# A nanobody against a PAS fold-4 domain, step by step

The surface our nanobody covers runs across short helices, the loops between them and a few neighbouring strands, mixing aromatic side chains with exposed backbone. It belongs to a PAS fold-4 domain-containing protein from Actinomycetota.

Here is the target: MAVAVEQEPFLVLDDDYRIVEVGPAAEAGFGPLLGRCVWDCFPGSESMYRPYYERARRSRQPIELAQYYGGYLTRVKAVPTESKITVYWQTLCILDTRSLDRLRTSLTEAIAALDEWKAELERERVRSSLRVIEGHA

And here is the starting binder: EVQLVESGGGLVQPGGSLRLSCAASDYISSFNVLGWYRQAPGKGREFVAAIFGGGSTNYADSVKGRFTISRDNSKNTVYLQMNSLRAEDTAVYYCAANPGMDPDAFYWGQGTQVTVSS

The predicted pose of the binder on its target:
Amino acid sequence: MAVAVEQEPFLVLDDDYRIVEVGPAAEAGFGPLLGRCVWDCFPGSESMYRPYYERARRSRQPIELAQYYGGYLTRVKAVPTESKITVYWQTLCILDTRSLDRLRTSLTEAIAALDEWKAELERERVRSSLRVIEGHA
Amino acid sequence: EVQLVESGGGLVQPGGSLRLSCAASDYISSFNVLGWYRQAPGKGREFVAAIFGGGSTNYADSVKGRFTISRDNSKNTVYLQMNSLRAEDTAVYYCAANPGMDPDAFYWGQGTQVTVSS
């Protein structure tokens, strides 16, 4: 199994939060970002992320967190170096109402299918004893 | 799911113009990034243009000066005005929206074909 090289989107920021390096995924998604202030590109992100990036820089230790932003639950990892900070993102899940409605519909359909399957098993396998897998609720 | 529906594609001669539209099923003001991407036969999808939530824009070098992205929040629509079209612009064009800053978290339209040929 060939392992794909690191695929997490990333940006590298200088002390003024200007983008000085753009990972391939970020460039493919947002286009050329070099030289732009990260806060101007992503409105509303400054108040959410800047304190964490500054903490990582002061401590010289990576900071990793999961935050809800723009309908997404995202793992954010900020890795400081001497004069820069590298930020990585990984989407964990999508938390918008349409995605939740779609999931609800899928679960409803799955529950209905299980109910039908269970009823069919009871009609067809009366003489068979099957070990029912027990579990919490 | 956010649904994005592109329209306005077609066949056009080199030097011509087209205007693509993208209607969204949710308010476009709720997205940090709205963009256009394209995929030519046998190639990967590539960035064309984006408009950010604050109104600033970004363009691929290959289209800068010829293409203009814009949005109309009252019509819930994103536009791509394409001028001075060339054969190299031939592709399926996709509208996309991102509520955050994770480049893997785009919602995508189904695409509209643009063909530039004499």
């Amino acid at each position: 199994m060939a392992v794909a090289v690191e695929q997490e989107p990333f940006l590298v920021l200088d002390d003024d939060y200007r983008i000085v390096e753009v990972g391939p995924a970020a460039e493919a998604g947002f286009g050329p970002l070099l030289g732009r202030c990260v806060w101007d590109c992503f409105p509303g992100s400054e108040s959410m992320y800047r304190p964490y990036y500054e903490r990582a820089r002061r401590s010289r230790q990576p900071i990793e967190l999961a935050q809800y932003y723009g309908g997404y639950l995202t793992r954010v990892k900020a890795v400081p170096t001497e004069s820069k900070i590298t930020v990585y993102w990984q989407t964990l899940c999508i938390l918008d109402t349409r995605s939740l409605d779609r999931l609800r519909t899928s679960l409803t359909e799955a529950i209905a299918a299980l109910d039908e399957w269970k009823a069919e098993l009871e009609r067809e396998r009366v003489r068979s004893s099957l070990r029912v897998i027990e579990g919490h609720a | 799911e956010v649904q994005l529906v592109e329209s306005g594609g077609g066949l056009v001669q080199p030097g011509g113009s087209l205007r693509l539209s993208c209607a969204a099923s949710d308010y476009i003001s709720s997205f940090n990034v709205l963009g256009w991407y394209r995929q030519a036969p046998g190639k990967g999808r590539e960035f064309v243009a984006a408009i950010f939530g604050g109104g600033s824009t970004n363009y691929a070098d290959s289209v800068k000066g010829r293409f203009t992205i814009s949005r109309d929040n009252s019509k819930n629509t994103v536009y791509l005005q394409m001028n001075s079209l060339r054969a190299e612009d031939t592709a399926v064009y996709y509208c996309a929206a991102n509520p955050g800053m994770d480049p893997d978290a785009f919602y995508w339209g189904q695409g509209t074909q643009v063909t530039v040929s004499s």

Every structure and binding effect I describe is computed, and none is measured. Numbering runs sequentially along each chain, without an antibody scheme. All mutations are in the binder, and each step builds on the working design, the best so far.

## Step 1: p.Tyr107Arg

We begin in CDR3, where Tyr107 rests against the target's Tyr72. Here p.Tyr107Arg is predicted to keep binding about steady. The arginine only grazes Tyr72, and the binder's Pro103 loses the target's Ala26. The ring contact seems dispensable in this pose, but we keep the starting design.

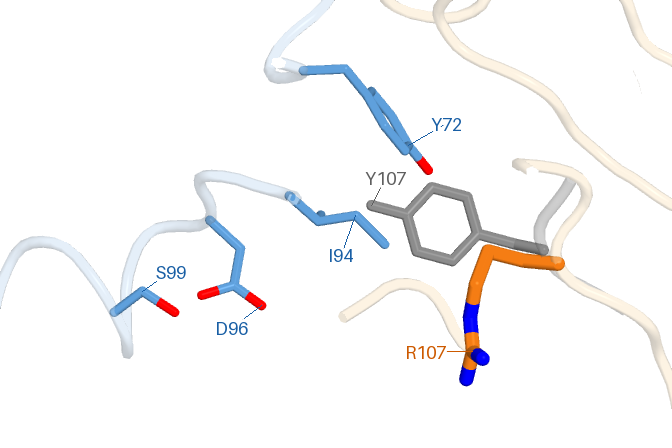
The p.Tyr107Arg site near the target's Tyr72, with the old side chain gray, the new one orange and target residues blue. Dashes in these pictures mark polar contacts in a single prediction; the text goes by what most predictions agree on, which may be fewer bonds.

## Step 2: p.Pro99Asn

Pro99, also in CDR3, lies against the target's Gly70 and Tyr72. The predicted affinity of p.Pro99Asn, set against the working design, comes out far behind. No reliable pose emerges. Proline restricts the backbone, so it may hold this loop in a shape that asparagine cannot maintain.

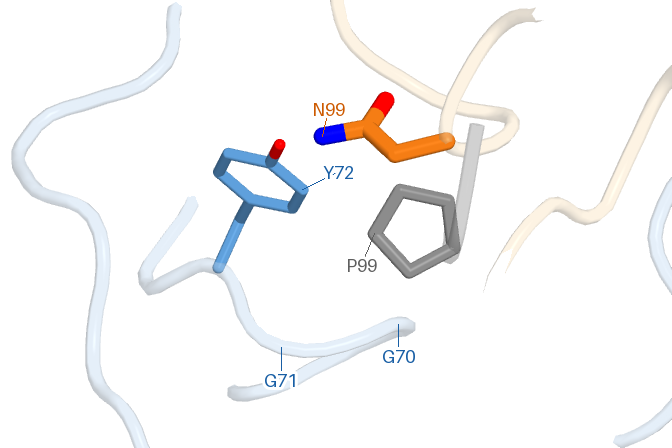
The p.Pro99Asn site with the target's Gly70, Gly71 and Tyr72.

## Step 3: p.Gly54Asp

Over in CDR2, Gly54 just brushes the target's Pro43. My guess, from the modelling, is that p.Gly54Asp strengthens binding, and it becomes our working design.

Asp54 settles against the target's Asp40 and hydrogen-bonds to it, backbone to backbone. The binder's Asn32 trades the target's Tyr69 for bonds to Gly44 and Ser45, and the binder's Phe52 reaches the target's Leu33. This reseating apparently outweighs both the nearby like charges and some lost packing.

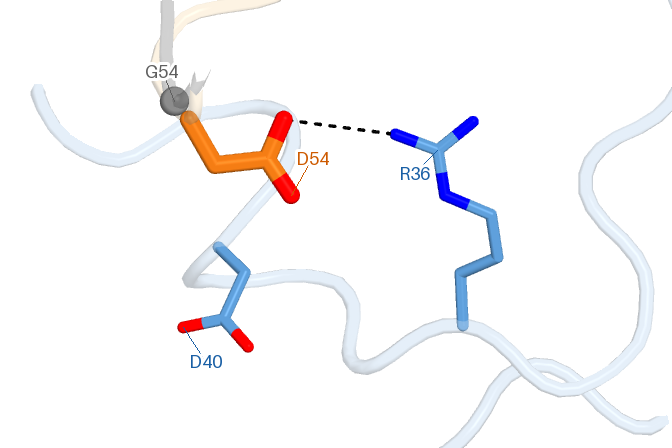
The p.Gly54Asp site with the target's Arg36 and Asp40, the old binder laid onto the new pose.

## Step 4: p.Asn58Ala/p.Pro103Tyr

Asn58 in CDR2 hydrogen-bonds to the backbone of the target's Phe30 and Pro32. Pro103 in CDR3 nestles among the target's Pro9, Ala26, Phe30 and Trp89. In this binder, the pair is predicted to reduce binding sharply. The complex cannot be placed with confidence. Alanine cannot make those side-chain bonds and tyrosine may crowd the hollow, but we cannot divide the blame.

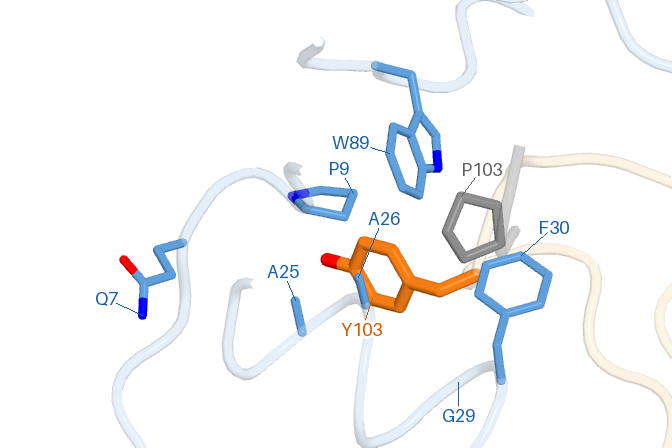
The p.Pro103Tyr site with the target's Pro9, Ala26, Phe30 and Trp89.

## Step 5: p.Pro103Asn

Now Pro103 changes alone, in that same nonpolar hollow. The sequence containing p.Pro103Asn is expected to bind far more loosely. Again there is no trustworthy pose. A polar amide probably suits these surroundings poorly, and the loop loses proline's stiffness.

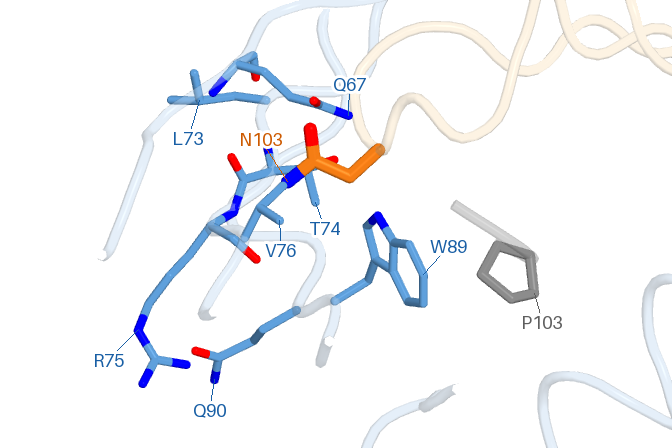
The p.Pro103Asn variant laid onto the earlier pose, with the target's Thr74, Val76 and Trp89.

## Step 6: p.Ser56Arg/p.Asp104Asn

Ser56 in CDR2 hydrogen-bonds to the target's Arg36, while Asp104 in CDR3 skims the target's Pro9, Tyr72 and Thr91. For this variant, predicted affinity stays roughly level.

Arg56 lies along Arg36 despite their shared charge, Asn104 meets Pro9, and the binder's Gly53 loses its backbone bond to the target's Cys41. Gains and losses may cancel, and we carry neither mutation forward.

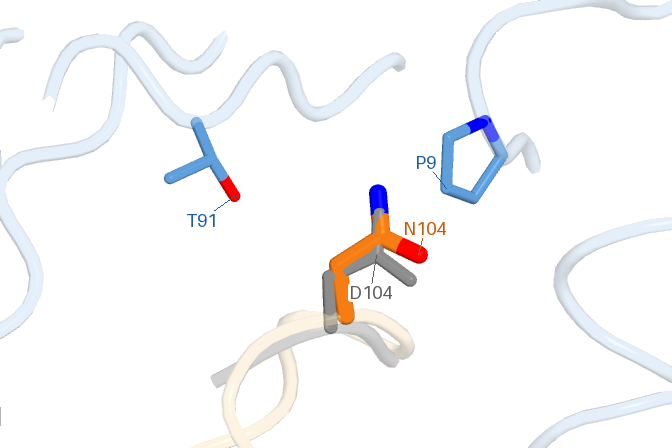
The p.Asp104Asn site with the target's Pro9 and Thr91.

## Step 7: p.Asp102Pro

Asp102 in CDR3 touches the target's Thr74 and Trp89, hydrogen-bonding to the threonine. Here p.Asp102Pro lowers predicted binding a great deal. Proline keeps both neighbours but lacks the bond, and the binder's Asn32 lets go of the target's Ser45. A new bond from the binder's Asp104 to the target's Thr91 does not compensate. I suspect both the missing carboxylate and the constrained backbone matter.

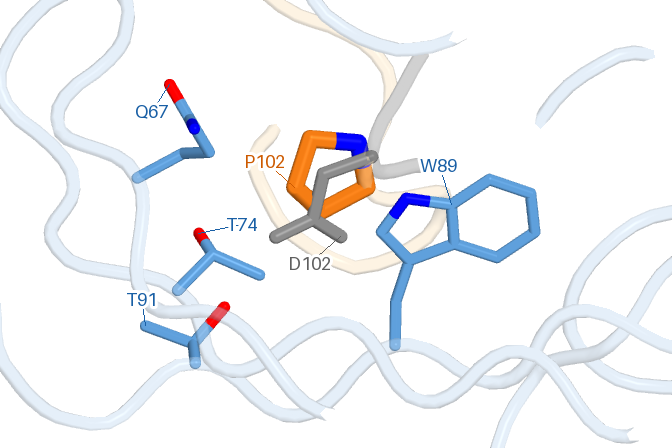
The p.Asp102Pro site with the target's Thr74, Trp89 and Thr91.

## Step 8: p.Gly100Pro/p.Tyr107Ser

Within CDR3, Gly100 lightly touches the target's Phe42, Ser45 and Tyr69, and Tyr107 now hydrogen-bonds to the backbone of the target's Gly70. This variant's computed affinity comes out far behind the working design's.

Neither new residue holds a lasting contact, the pose moves, and the binder's Asn32 loses its hydrogen bonds to the target. Proline may bend the loop unfavorably, though serine could contribute too.

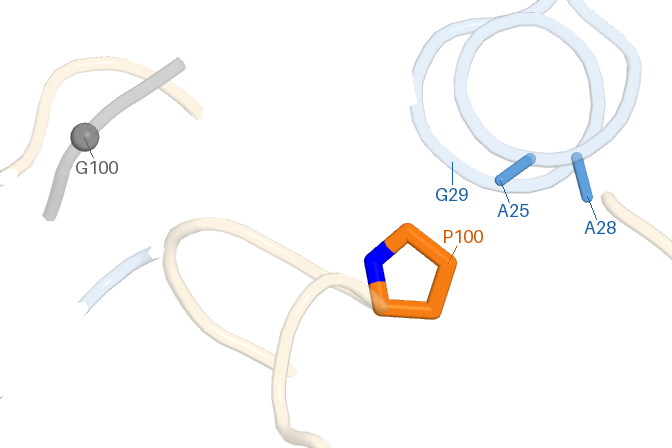
The p.Gly100Pro site with the target's Ala25, Ala28 and Gly29, the old binder laid onto the new pose.

## Step 9: p.Gly53Asp/p.Asp104Ser

Gly53 in CDR2 bonds backbone to backbone with the target's Cys41, and Asp104 makes only glancing contact. Going by the prediction, my guess is that this pair greatly weakens binding. No dependable pose results. A side chain at position 53 may obstruct the close backbone approach, although that mutation is not tested alone.

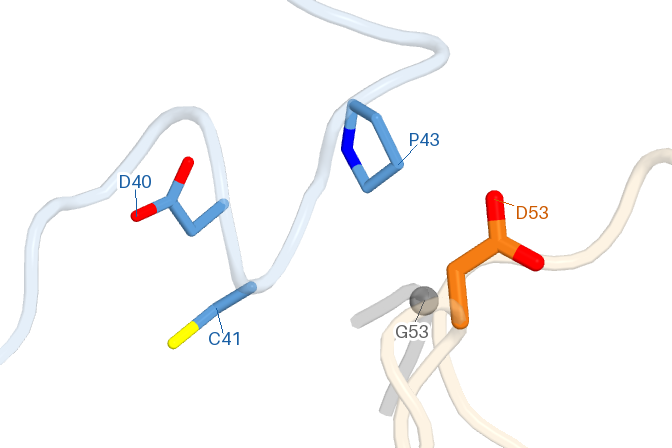
The p.Gly53Asp variant laid onto the earlier pose, with the target's Asp40, Cys41 and Pro43.

## Step 10: p.Gly53Arg/p.Gly100Phe

These glycines sit by the target's Cys41 and Phe42, respectively. In this binder, replacing both is expected to reduce binding severely. The modelling settles on no convincing pose. Either site may lack room for a large side chain, or need glycine's backbone freedom.

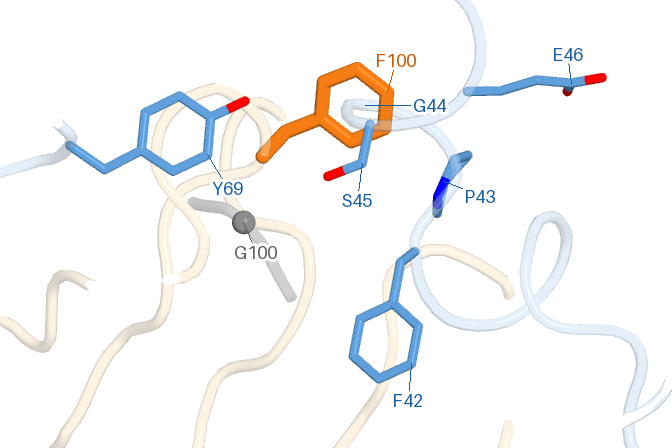
The p.Gly100Phe variant laid onto the earlier pose, with the target's Phe42, Ser45 and Tyr69.

## Step 11: p.Asn32Ser/p.Pro103Leu

Asn32 in CDR1 leans on the target's Phe42 and hydrogen-bonds to its Gly44 backbone and Ser45. Pro103 occupies the hollow by the target's Phe30 and Trp89. The sequence containing both mutations is predicted to bind more loosely.

The shorter Ser32 loses those bonds. Leu103 touches the target's Pro9, Ala25 and Phe30, but no longer Trp89. Leucine's nonpolar character may explain why a pose survives, unlike with asparagine, but either mutation could cause the decline.

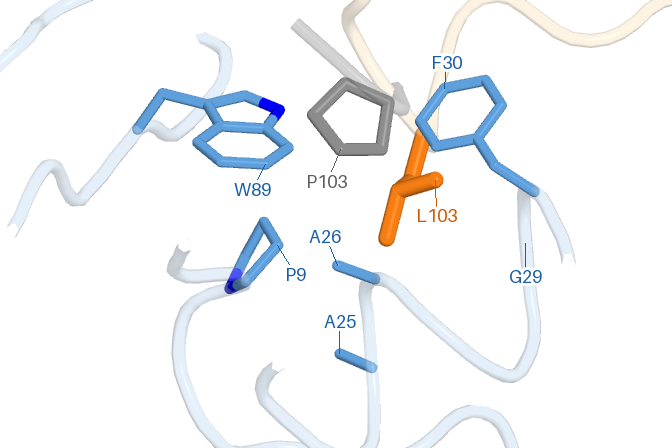
The p.Pro103Leu site with the target's Pro9, Ala25, Phe30 and Trp89.

## Step 12: p.Asp54Tyr/p.Asp102Ser

Asp54 pairs with the backbone of the target's Asp40, and Asp102 bonds to the target's Thr74. For this variant, computed affinity falls steeply.

Tyr54 rests on the target's Pro43 instead, Ser102 bonds to the target's Thr91, and the binder's Asn32 returns to the target's Tyr69. This resembles the starting arrangement, so the pair may undo the reseating of step 3.

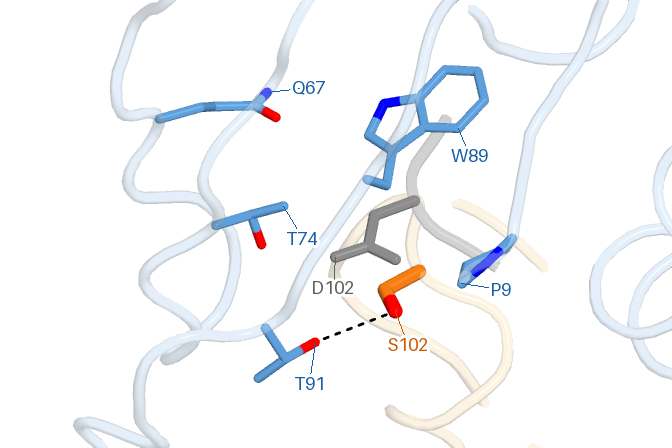
The p.Asp102Ser site with the target's Thr74, Trp89 and Thr91.

## Step 13: p.Asn58Trp

Asn58, you'll recall, bonds to the target's backbone at Phe30 and Pro32. Here p.Asn58Trp is predicted to lower binding drastically. The pose becomes uncertain. A bulky indole probably cannot reproduce the small amide's hydrogen bonds in that space.

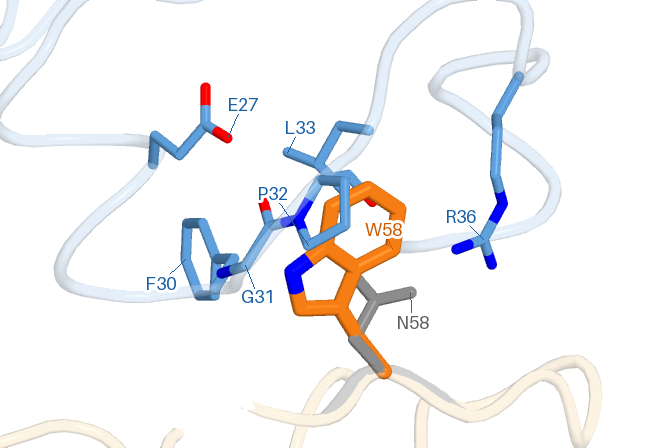
The p.Asn58Trp variant laid onto the earlier pose, with the target's Phe30, Gly31, Pro32 and Arg36.

## Step 14: p.Asn32Tyr/p.Asn58Val

Both asparagines bond to target backbone, Asn32 at Gly44 and Asn58 at Phe30 and Pro32. The variant's expected affinity comes out far behind, with no credible pose. Valine is compact but cannot hydrogen-bond through its side chain, which fits a need for the amide at 58. Tyrosine may add its own penalty.

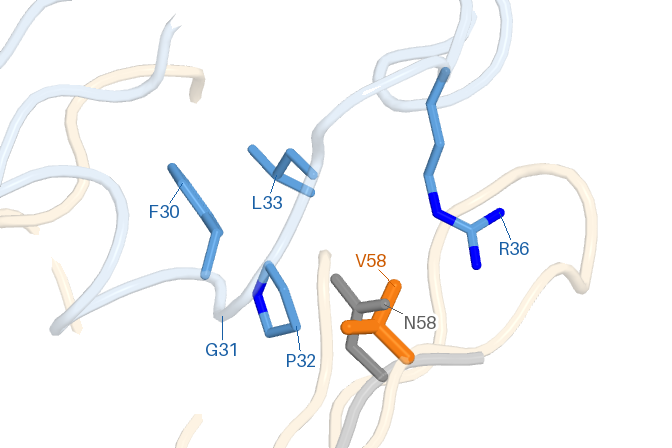
The p.Asn58Val site with the target's Phe30, Gly31 and Pro32.

## Step 15: p.Gly100Glu

This time Gly100, close to the target's Phe42, Ser45 and Tyr69, changes alone. My guess from the computation is that p.Gly100Glu weakens binding greatly. No firm pose appears. Alongside the proline and phenylalanine variants, this suggests a need for glycine's small size or flexibility.

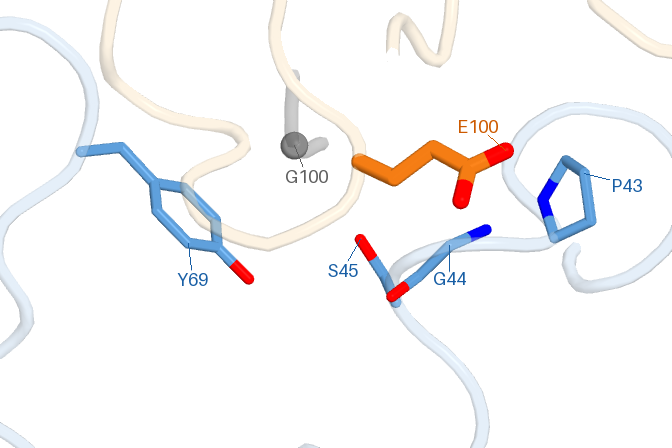
The p.Gly100Glu variant laid onto the earlier pose, with the target's Gly44, Ser45 and Tyr69.

## Step 16: p.Met101Phe

Met101 in CDR3 reaches among the target's Phe42, Ser45 and Trp89. In this binder, p.Met101Phe markedly reduces predicted binding.

The ring exchanges Trp89 for the target's Tyr49. The binder's Asn32 loses its bonds to Gly44 and Ser45, and the binder's Asp102 switches from the target's Thr74 to Thr91. A rigid ring seems to displace neighbours that flexible methionine accommodates.

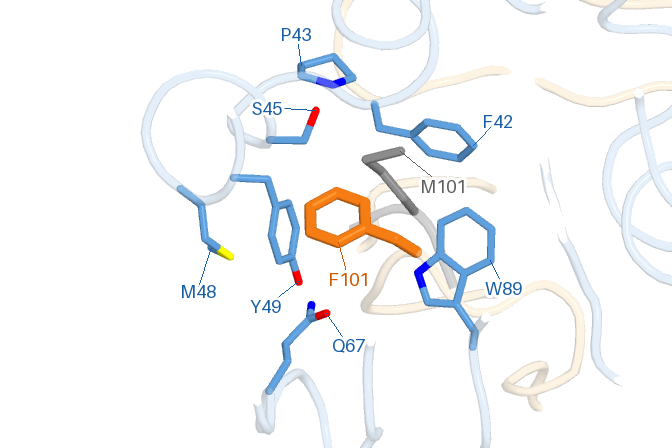
The p.Met101Phe site with the target's Phe42, Ser45, Tyr49 and Trp89.

## Step 17: p.Phe31Tyr/p.Tyr107Phe

Phe31 in CDR1 has no persistent target contact, while Tyr107 touches the target's Gly70 and bonds to its backbone. The sequence containing both mutations is predicted to bind more tightly, and becomes the working design.

Tyr31 still makes no lasting contact. Phe107 gives up the hydrogen bond but lies against the target's Gly70 and Tyr72, and the binder's Pro103 gains the target's Ala25. Better ring packing is plausible, but neither mutation is isolated.

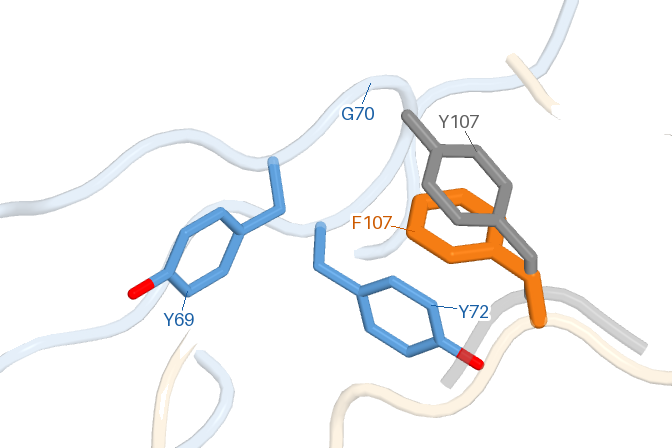
The p.Tyr107Phe site with the target's Tyr69, Gly70 and Tyr72.

## Step 18: p.Ala50Tyr/p.Phe52Ile

In CDR2, Ala50 grazes the target's Phe30, and Phe52 spans the target's Phe30, Leu33, Cys41 and Phe42. For this variant, predicted affinity falls a long way, and no pose is well supported. Tyrosine may overfill the space, isoleucine may cover too little of the patch, or both.

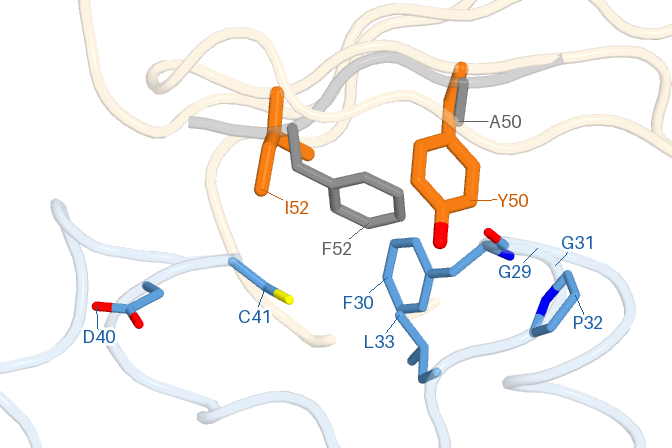
The p.Ala50Tyr/p.Phe52Ile variant laid onto the earlier pose, with the target's Phe30, Leu33 and Cys41.

## What this target asks of a binder

The best design comes from step 17 and carries p.Phe31Tyr/p.Gly54Asp/p.Tyr107Phe. It is predicted to bind far better than the start, with moderate confidence in its interface.

Here is its sequence: EVQLVESGGGLVQPGGSLRLSCAASDYISSYNVLGWYRQAPGKGREFVAAIFGDGSTNYADSVKGRFTISRDNSKNTVYLQMNSLRAEDTAVYYCAANPGMDPDAFFWGQGTQVTVSS

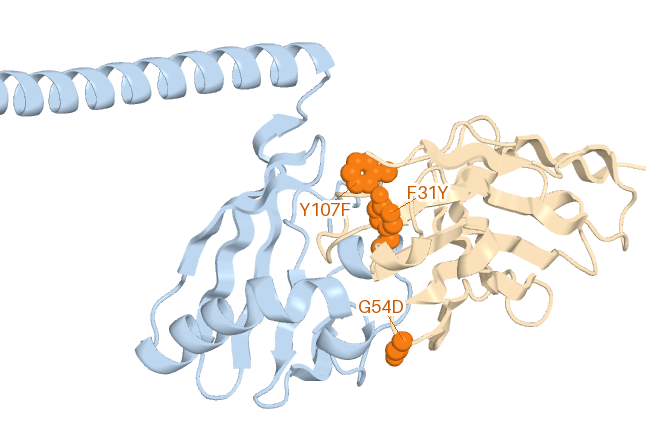
The final complex, target pale blue and binder pale orange, with side chains that differ from the start as orange spheres.

The predictions favor nonpolar cover over the target's Phe30, Phe42 and Trp89, supplied by the binder's aromatic Phe52, flexible Met101 and compact Pro103. Around that, they favor short polar side chains on the binder: Asn58 for the target's backbone at Phe30 and Pro32, Asn32 for its Gly44 and Ser45, Asp102 for its Thr74, and Asp54 beside its Asp40, where the bond is through the backbone. The binder's Phe107, introduced with Tyr31, appears to suit the target's Tyr72.

They also favor keeping the binder's Pro99, Gly100 and probably Gly53, which seem to shape the loops. On this evidence, avoid side chains at those glycines, a ring at 101, polar residues at 103, and any loss of the amide at 58.